A lone tyrosine is the only aromatic residue in a mostly helical site on the target, acyl-CoA dehydrogenase from a Myxococcales bacterium. The binder is a nanobody, numbered sequentially along its chain, as is the target. All structures and binding outcomes here come from computation rather than measurement.

Target sequence: MIGRDTVTQKLAQVLGREAALELVARTMGEAGLETLNTPDDQLRFANALIPLGGLYEAVGRALKIQAILNGGSDDANASRA

Starting nanobody: EVQLVESGGGLVQPGGSLRLSCAASGRTSSIAIMAWFRQAPGQEREFVAGILVAFDYSLYADSVRGRFTNSRDNSKNTLYLQMNSLRAEDTAVYYCAAARPPTSPKAEGPEDYNYWGQGTLVTVSS

Computed backbone of the complex, before any changes:
């Protein structure tokens, strides 16, 4: 299962643990996510990072590629119910 | 305790190609980003290209996008920069750099990088 801990761990390898924890919590809140358990959740998370620009955009695009490769959908309703 | 050694610089004509290598050794497991910077005479070091190691994802400065390509050797901590369609303005000393977390959100500033190689000179001239 792809999960919040795995996403946080990958982000921490770039941003450091404290910044990664804050970013994940903030971004999940802004995207309306309760979990990051599915590729679609990760796509919604990634799409929320991309507009922030800079390194956040780069990380978001990297995560988006990974989520799509794992079966996520990059259409208008990425968070399908 | 990370050492970076560049190689592959030289003299090339406009439109030509060069491939730079950067071999990393020591405690490389903590590296978040490996990057190439360049410095022309009288200028500050300029970000060229980088790779987010945990994501295997490359970043490029606008001036080199489409012409330069990062890659890494899976068996070694060696970063390559393939430089195609070279121009006179690409003439510079090219430096390999590495950063540990935490990194700046921009990642393009030389002040965010902890380890630097010695540099390799690339001259693009007729």
């Amino acid at each position: 299962m792809i999960g919040r801990d795995t996403v946080t761990q990958k982000l921490a390898q770039v941003l450091g643990r404290e910044a990664a924890l804050e970013l994940v919590a903030r971004t999940m809140g802004e995207a309306g996510l309760e979990t990051l358990n599915t590729p679609d959740d990760q796509l919604r998370f990634a799409n929320a990072l991309i507009p922030l620009g800079g390194l956040y955009e780069a990380v978001g695009r990297a995560l988006k590629i990974q989520a799509i490769l794992n079966g996520g959908s990059d259409d208008a309703n990425a968070s399908r119910a | 305790e990370v050492q970076l050694v560049e190689s592959g610089g030289g003299l090339v004509q406009p439109g030509g190609s060069l491939r730079l290598s950067c071999a990393a050794s020591g405690r490389t497991s903590s590296i978040a980003i490996m990057a190439w910077f360049r410095q022309a005479p009288g200028q500050e070091r300029e970000f060229v290209a980088g790779i987010l190691v945990a994501f295997d994802y490359s970043l490029y400065a606008d001036s080199v996008r489409g012409r330069f390509t990062n890659s890494r050797d899976n068996s070694k901590n060696t970063l390559y920069l393939q430089m195609n369609s070279l121009r006179a303005e690409d003439t510079a000393v090219y430096y390999c750099a590495a950063a540990r977390p935490p990194t700046s959100p921009k990642a393009e500033g030389p002040e965010d990088y902890n380890y630097w190689g010695q540099g390799t000179l690339v001259t693009v001239s007729s």

At the start, the binder's CDR2 loop lies across the target's helices, while CDR3 hydrogen-bonds to the backbone of target V14 and L55. Each round makes changes to the reference, the best binder so far, and they carry forward only if predicted binding improves.

## Round 1

Can A to N at position 54 with F to I at position 55 out-bind the reference? No, it is predicted to fall far short. In CDR2, A54 meets target Q13, and F55 spans target K10, V14, V59, A62 and L63. The variant has no reliable placement, perhaps because isoleucine cannot bridge the helices as a ring does.

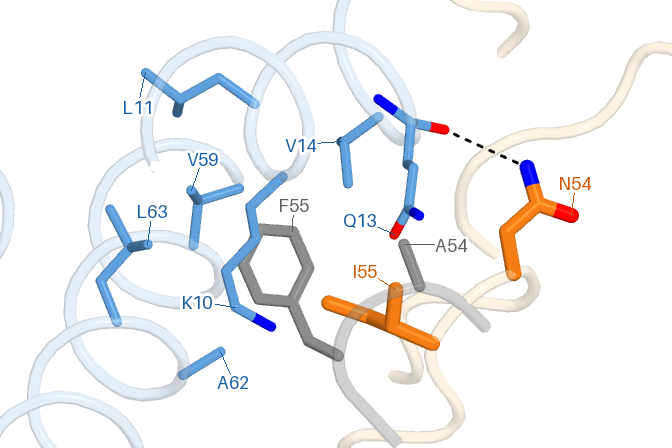
Changes A to N at 54 and F to I at 55 near target K10, Q13 and V59, with old side chains gray, new ones orange and target residues blue. The close-ups each come from a single predicted structure, whose polar contacts are dashed; some don't hold up in repeat predictions, and the text doesn't count them.

## Round 2

Do R to L at position 100 and T to V at position 103 tighten the hold? Seemingly yes: predicted binding improves, and this becomes the reference. In CDR3, V103 keeps the backbone-to-backbone hydrogen bond with target V14 and trades threonine's additional bond for packing against target V14 and L55, plausibly suiting these nonpolar neighbours. Binder P102 also gains target L15. Position 100 makes no lasting contact either way, but may contribute.

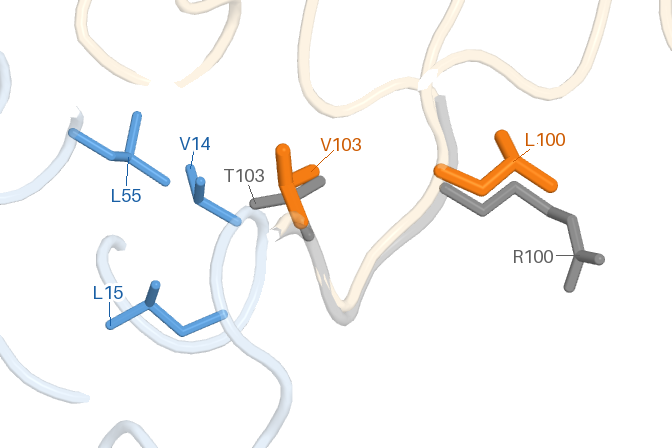
Changes T to V at 103 and R to L at 100 near target V14, L15 and L55.

## Round 3

Is F to L at position 55 with Y to R at position 57 a gain, a loss or neutral? A large predicted loss, with no dependable bound structure. Both CDR2 rings go, including Y57, which lies against target A58, R61, A62 and I65. Arginine there might be repelled by target R61.

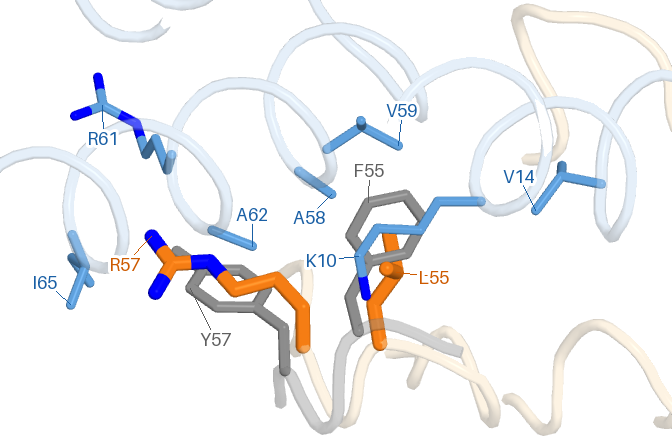
Changes F to L at 55 and Y to R at 57 near target V59, R61 and A62.

## Round 4

Can A to L at position 32 with L to I at position 52 beat the reference? No, predicted binding is far weaker, and the placement is uncertain. A32 in CDR1 only grazes target Q13 and V14, while binder L52 rests on target A58 and V59. Added bulk or shifted branching could spoil the fit.

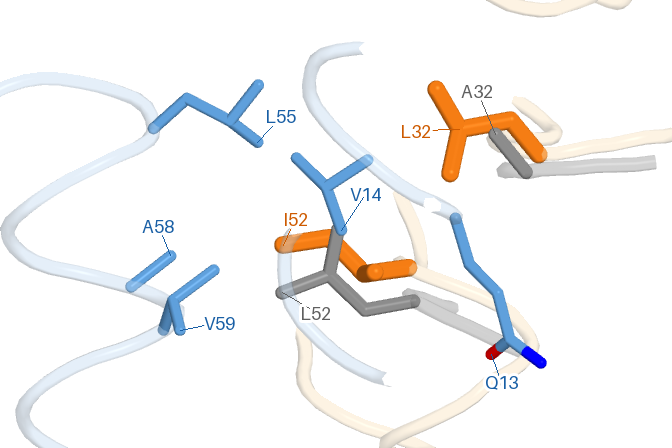
Changes L to I at 52 and A to L at 32 near target V14, A58 and V59.

## Round 5

Do P to G at position 101 and P to V at position 102 strengthen the grip? Seemingly not; the modelled grip loosens greatly. Glycine only brushes target Q13 and V14, where proline sits snugly, while valine keeps the contact with target L15. Losing both prolines probably also makes CDR3 floppier.

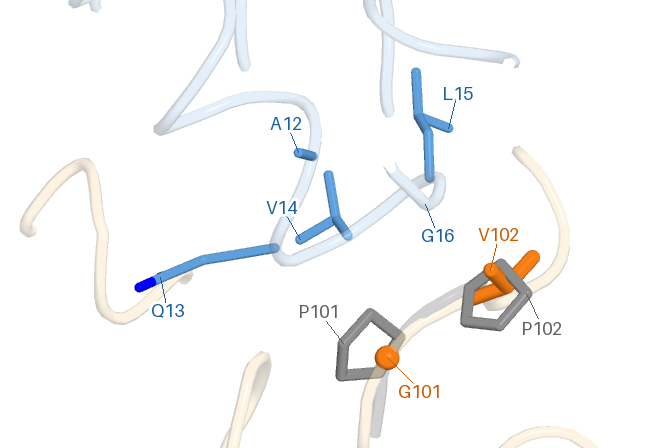
Changes P to V at 102 and P to G at 101 near target Q13, V14 and L15.

## Round 6

Gain, loss or neutral for L to Y at position 52 with V to T at position 103? A large predicted loss, without a trustworthy placement. The starting binder docks with threonine at 103, so suspicion falls more on tyrosine, which may be too large for leucine's place against target A58 and V59.

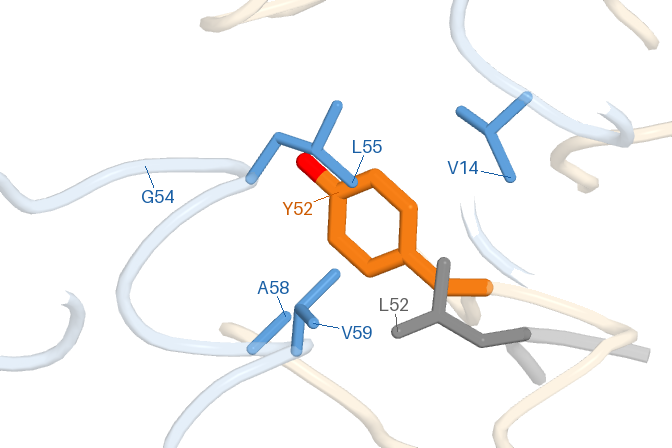
Change L to Y at 52 near target L55, A58 and V59.

## Round 7

Can F to M at position 55 with Y to I at position 57 outdo the reference? No, it falls far short in the prediction and finds no clear position. Both replacements are hydrophobic, suggesting that greasiness alone cannot replace the rings' broad coverage around target A62.

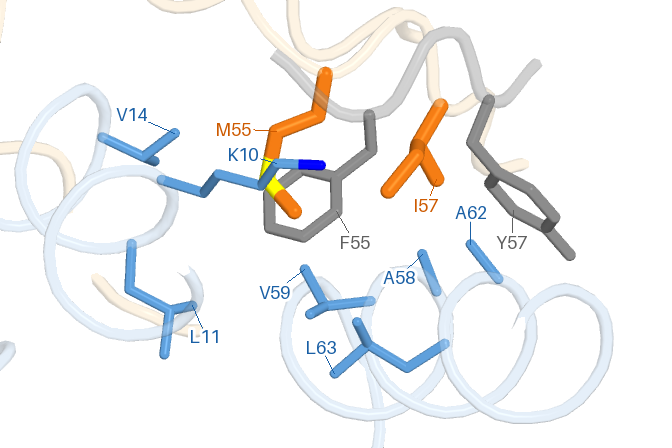
Changes F to M at 55 and Y to I at 57 near target V59, A62 and L63.

## Round 8

Do S to T at position 58 and K to N at position 106 give a firmer hold? Seemingly not; the predicted grip stays similar, so the reference stands. Neither position, in CDR2 and CDR3 respectively, holds a steady target contact before or after. Binder Y57 loses target I65 at no evident cost.

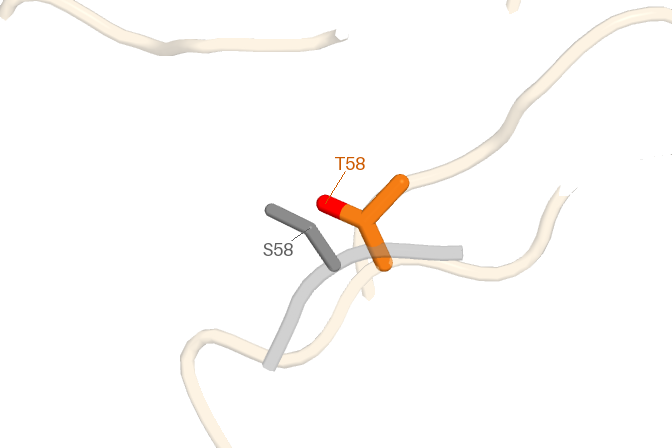
Change S to T at 58, with no target residue near enough to draw.

## Round 9

Is P to D at position 105 with A to Y at position 107 a gain, a loss or neutral? A predicted gain, and the new reference. In CDR3, D105 gives up proline's packing on target Y56 but still hydrogen-bonds to the backbone of target L55. Y107 reaches that leucine, whereas alanine makes no steady contact. Covering it with a ring may explain the gain, though neither change is tested alone.

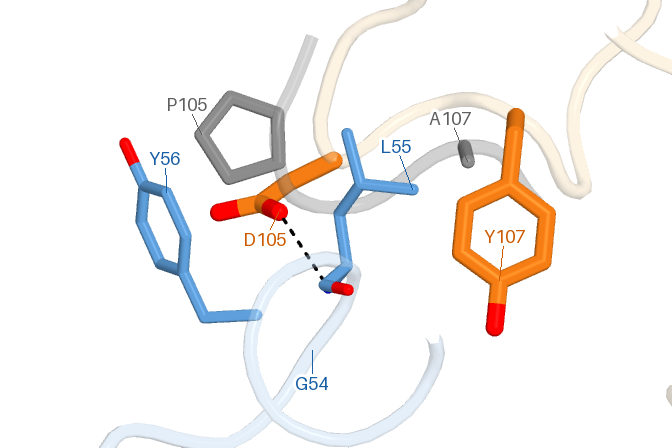
Changes P to D at 105 and A to Y at 107 near target G54, L55 and Y56.

## Round 10

Can L to H at position 52 with Y to W at position 57 out-bind the reference? No, computed binding is far worse, with no convincing placement. Histidine brings polarity where leucine meets target V14, A58 and V59, and tryptophan may overfill tyrosine's space beside target R61, A62 and I65.

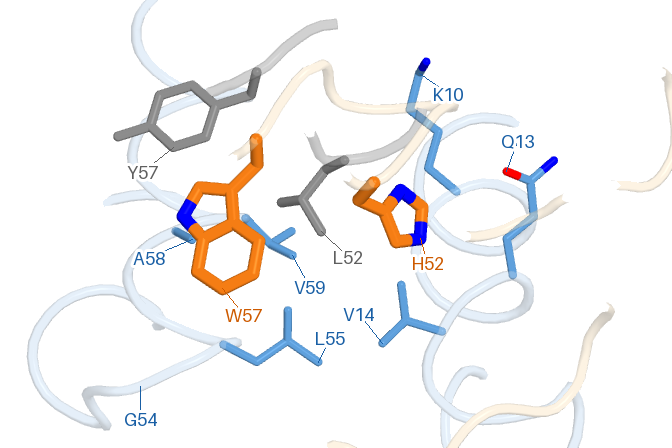
Changes Y to W at 57 and L to H at 52 near target V14, A58 and V59.

## Round 11

Do L to S at position 52 and V to M at position 103 tighten the grip? Seemingly not; it is predicted to loosen sharply. Serine loses target A58 and V59 and only skims target V14. Methionine keeps the bond and packing with target V14 but loses target L55. Both changes thin the nonpolar contact, a likely cause.

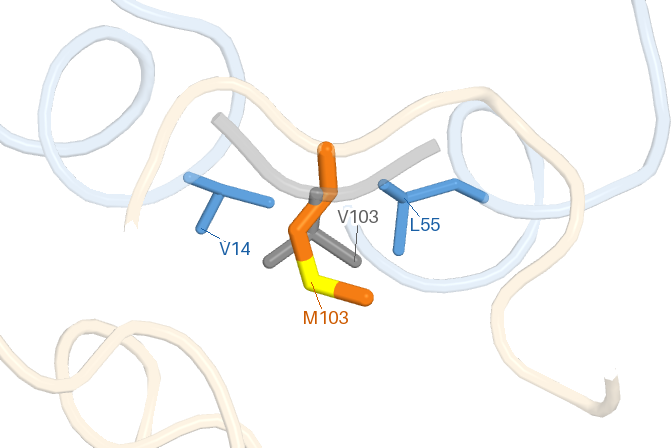
Change V to M at 103 near target V14 and L55.

## Round 12

Gain, loss or neutral for A to I at position 32 with P to I at position 102? A large computed loss. I32 presses on target V14 more than alanine does, but I102 lets go of target L15, and binder V103 loses its backbone bond to target V14. CDR3 appears to be displaced.

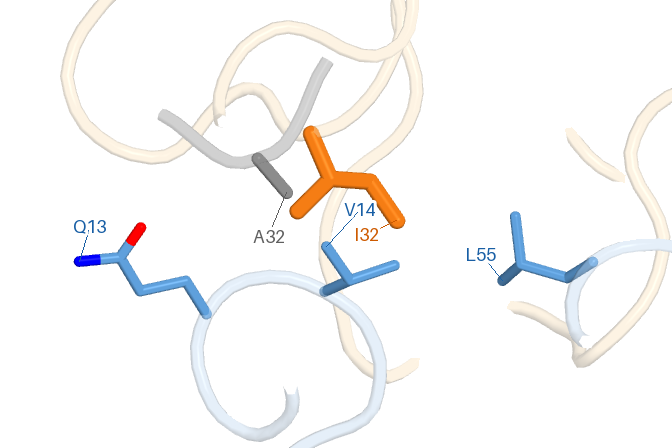
Change A to I at 32 near target Q13, V14 and L55.

## Round 13

Can A to V at position 54 with G to P at position 109 surpass the reference? Yes, it is predicted to, and it takes over as the reference. V54 keeps target Q13 and exchanges alanine's backbone hydrogen bond to target K10 for packing. Position 109 stays off the target, but proline may stiffen CDR3, where D105 now meets target Y56 and Y107 adds target G54. Either change could be responsible.

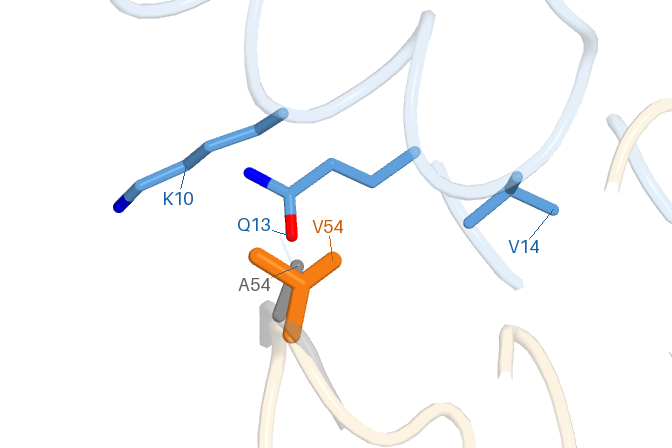
Change A to V at 54 near target K10, Q13 and V14.

## Round 14

Do A to V at position 32 and F to Y at position 55 improve the hold? Seemingly not; the expected hold is far weaker. V32 grazes the target as alanine does, and Y55 keeps target K10, V59, A62 and L63. These contacts leave the drop unexplained, although a hydroxyl in a largely nonpolar pocket could be costly.

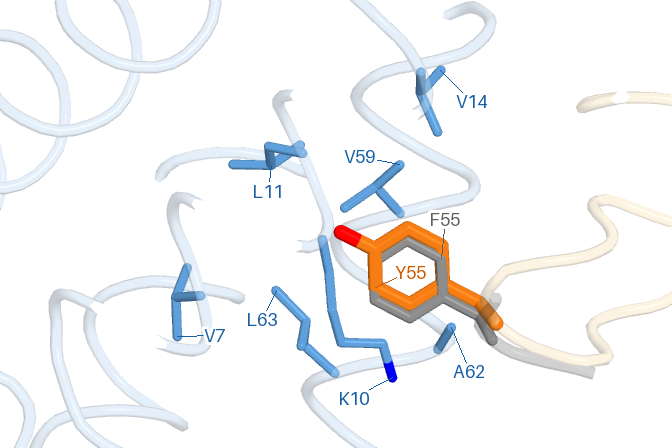
Change F to Y at 55 near target K10, V59, A62 and L63.

## Round 15

Is A to H at position 32 with V to E at position 54 a gain, a loss or neutral? A large predicted loss. H32 adds packing and a hydrogen bond to the backbone of target Q13, and E54 adds a salt bridge with target K10. Binder V103, however, loses target L55. The new polar contacts may not repay the cost of shedding water.

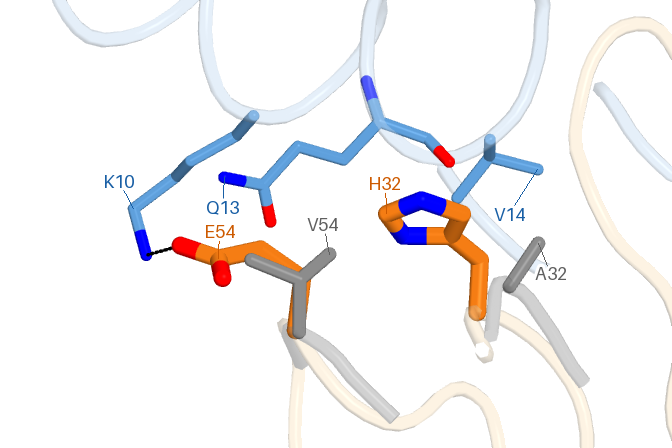
Changes V to E at 54 and A to H at 32 near target K10, Q13 and V14.

## Round 16

Can L to V at position 52 with Y to L at position 107 beat the reference? No, the prediction puts it far behind. The shorter V52 touches target V14 instead of A58 and V59, while L107 keeps target L55 but loses G54. Both smaller side chains probably leave gaps.

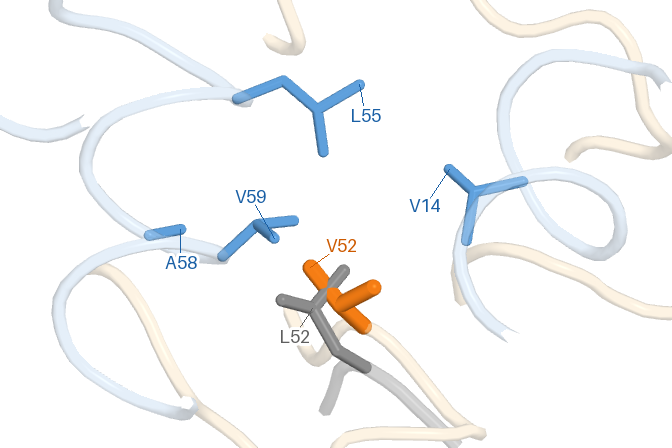
Change L to V at 52 near target V14, A58 and V59.

## Round 17

Do K to S at position 106 and E to D at position 108 firm up the grip? Seemingly not; the modelled grip is about the same, and the reference stays. Position 106 only brushes target L55 either way, and 108 has no steady partner, which may explain the tolerance.

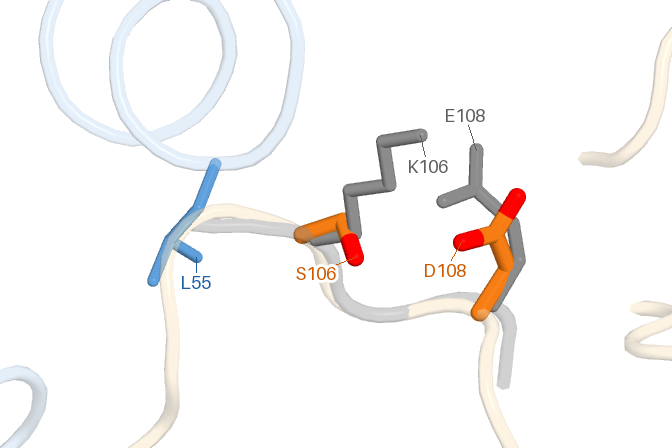
Changes K to S at 106 and E to D at 108 near target L55.

## Round 18

Gain, loss or neutral for A to T at position 32 with D to F at position 105? A large predicted loss. T32 bonds to the backbone of target Q13 and meets target V14. F105 keeps aspartate's contacts and adds target L52, G53 and G54. Yet binder P101 and V103 stop packing against target V14, so the additions may come at the expense of more useful contacts.

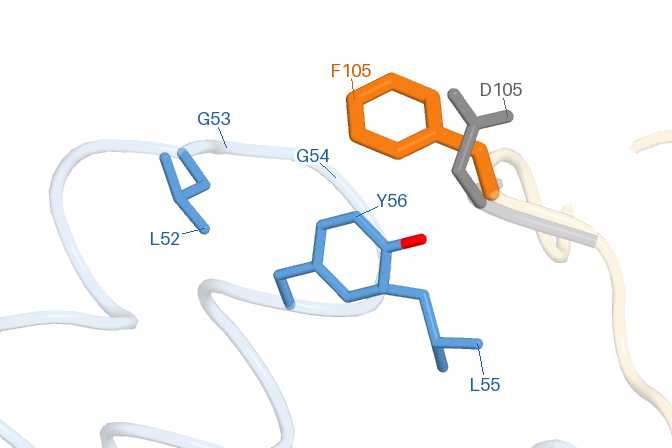
Change D to F at 105 near target L52, G53, G54, L55 and Y56.

## Round 19

Can P to L at position 101 with Y to L at position 107 out-bind the reference? No, it is predicted to fall far short. L101 shifts from target Q13 and V14 to V14, L15 and G16, and L107 loses target G54. Binder V103 loses its backbone bond to target V14 and its contact with target L55, suggesting that CDR3 is unseated.

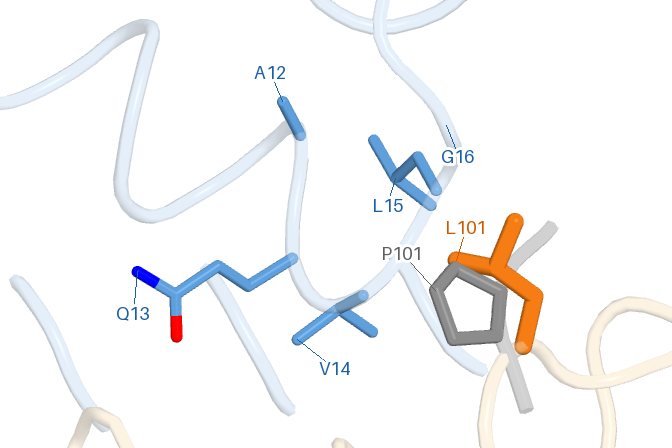
Change P to L at 101 near target Q13, V14, L15 and G16.

## What the target wants

The best design overall comes from round 13 and carries the changes of rounds 2 and 9 too. Its interface is confidently modelled, and its predicted binding is far better than the start's.

Final nanobody: EVQLVESGGGLVQPGGSLRLSCAASGRTSSIAIMAWFRQAPGQEREFVAGILVVFDYSLYADSVRGRFTNSRDNSKNTLYLQMNSLRAEDTAVYYCAAALPPVSDKYEPPEDYNYWGQGTLVTVSS

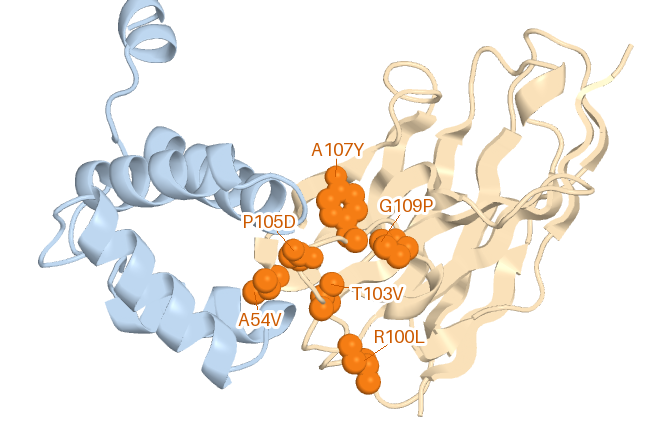
The final complex, with the target pale blue, the binder pale orange and side chains that differ from the start as orange spheres.

Because changes come in pairs, individual preferences are inferences. In CDR2, the predictions favor leucine at 52 against target A58 and V59, a small nonpolar valine at 54 beside target K10 and Q13, phenylalanine at 55 between the helices, and tyrosine at 57 along target R61, A62 and I65.

In CDR3, they favor prolines at 101 and 102, valine at 103 against target V14 and L55, aspartate at 105, and tyrosine at 107 over target G54 and L55. Backbone hydrogen bonds from binder 103 to target V14 and from binder 105 to target L55 appear to anchor the loop. Binder L100 and P109 accompany gains without steady contact, while 58, 106 and 108 tolerate the changes tried.

The predictions argue against enlarging binder A32, replacing binder L52 or either CDR2 ring, and adding contacts at the expense of CDR3's fit against target V14 and L55.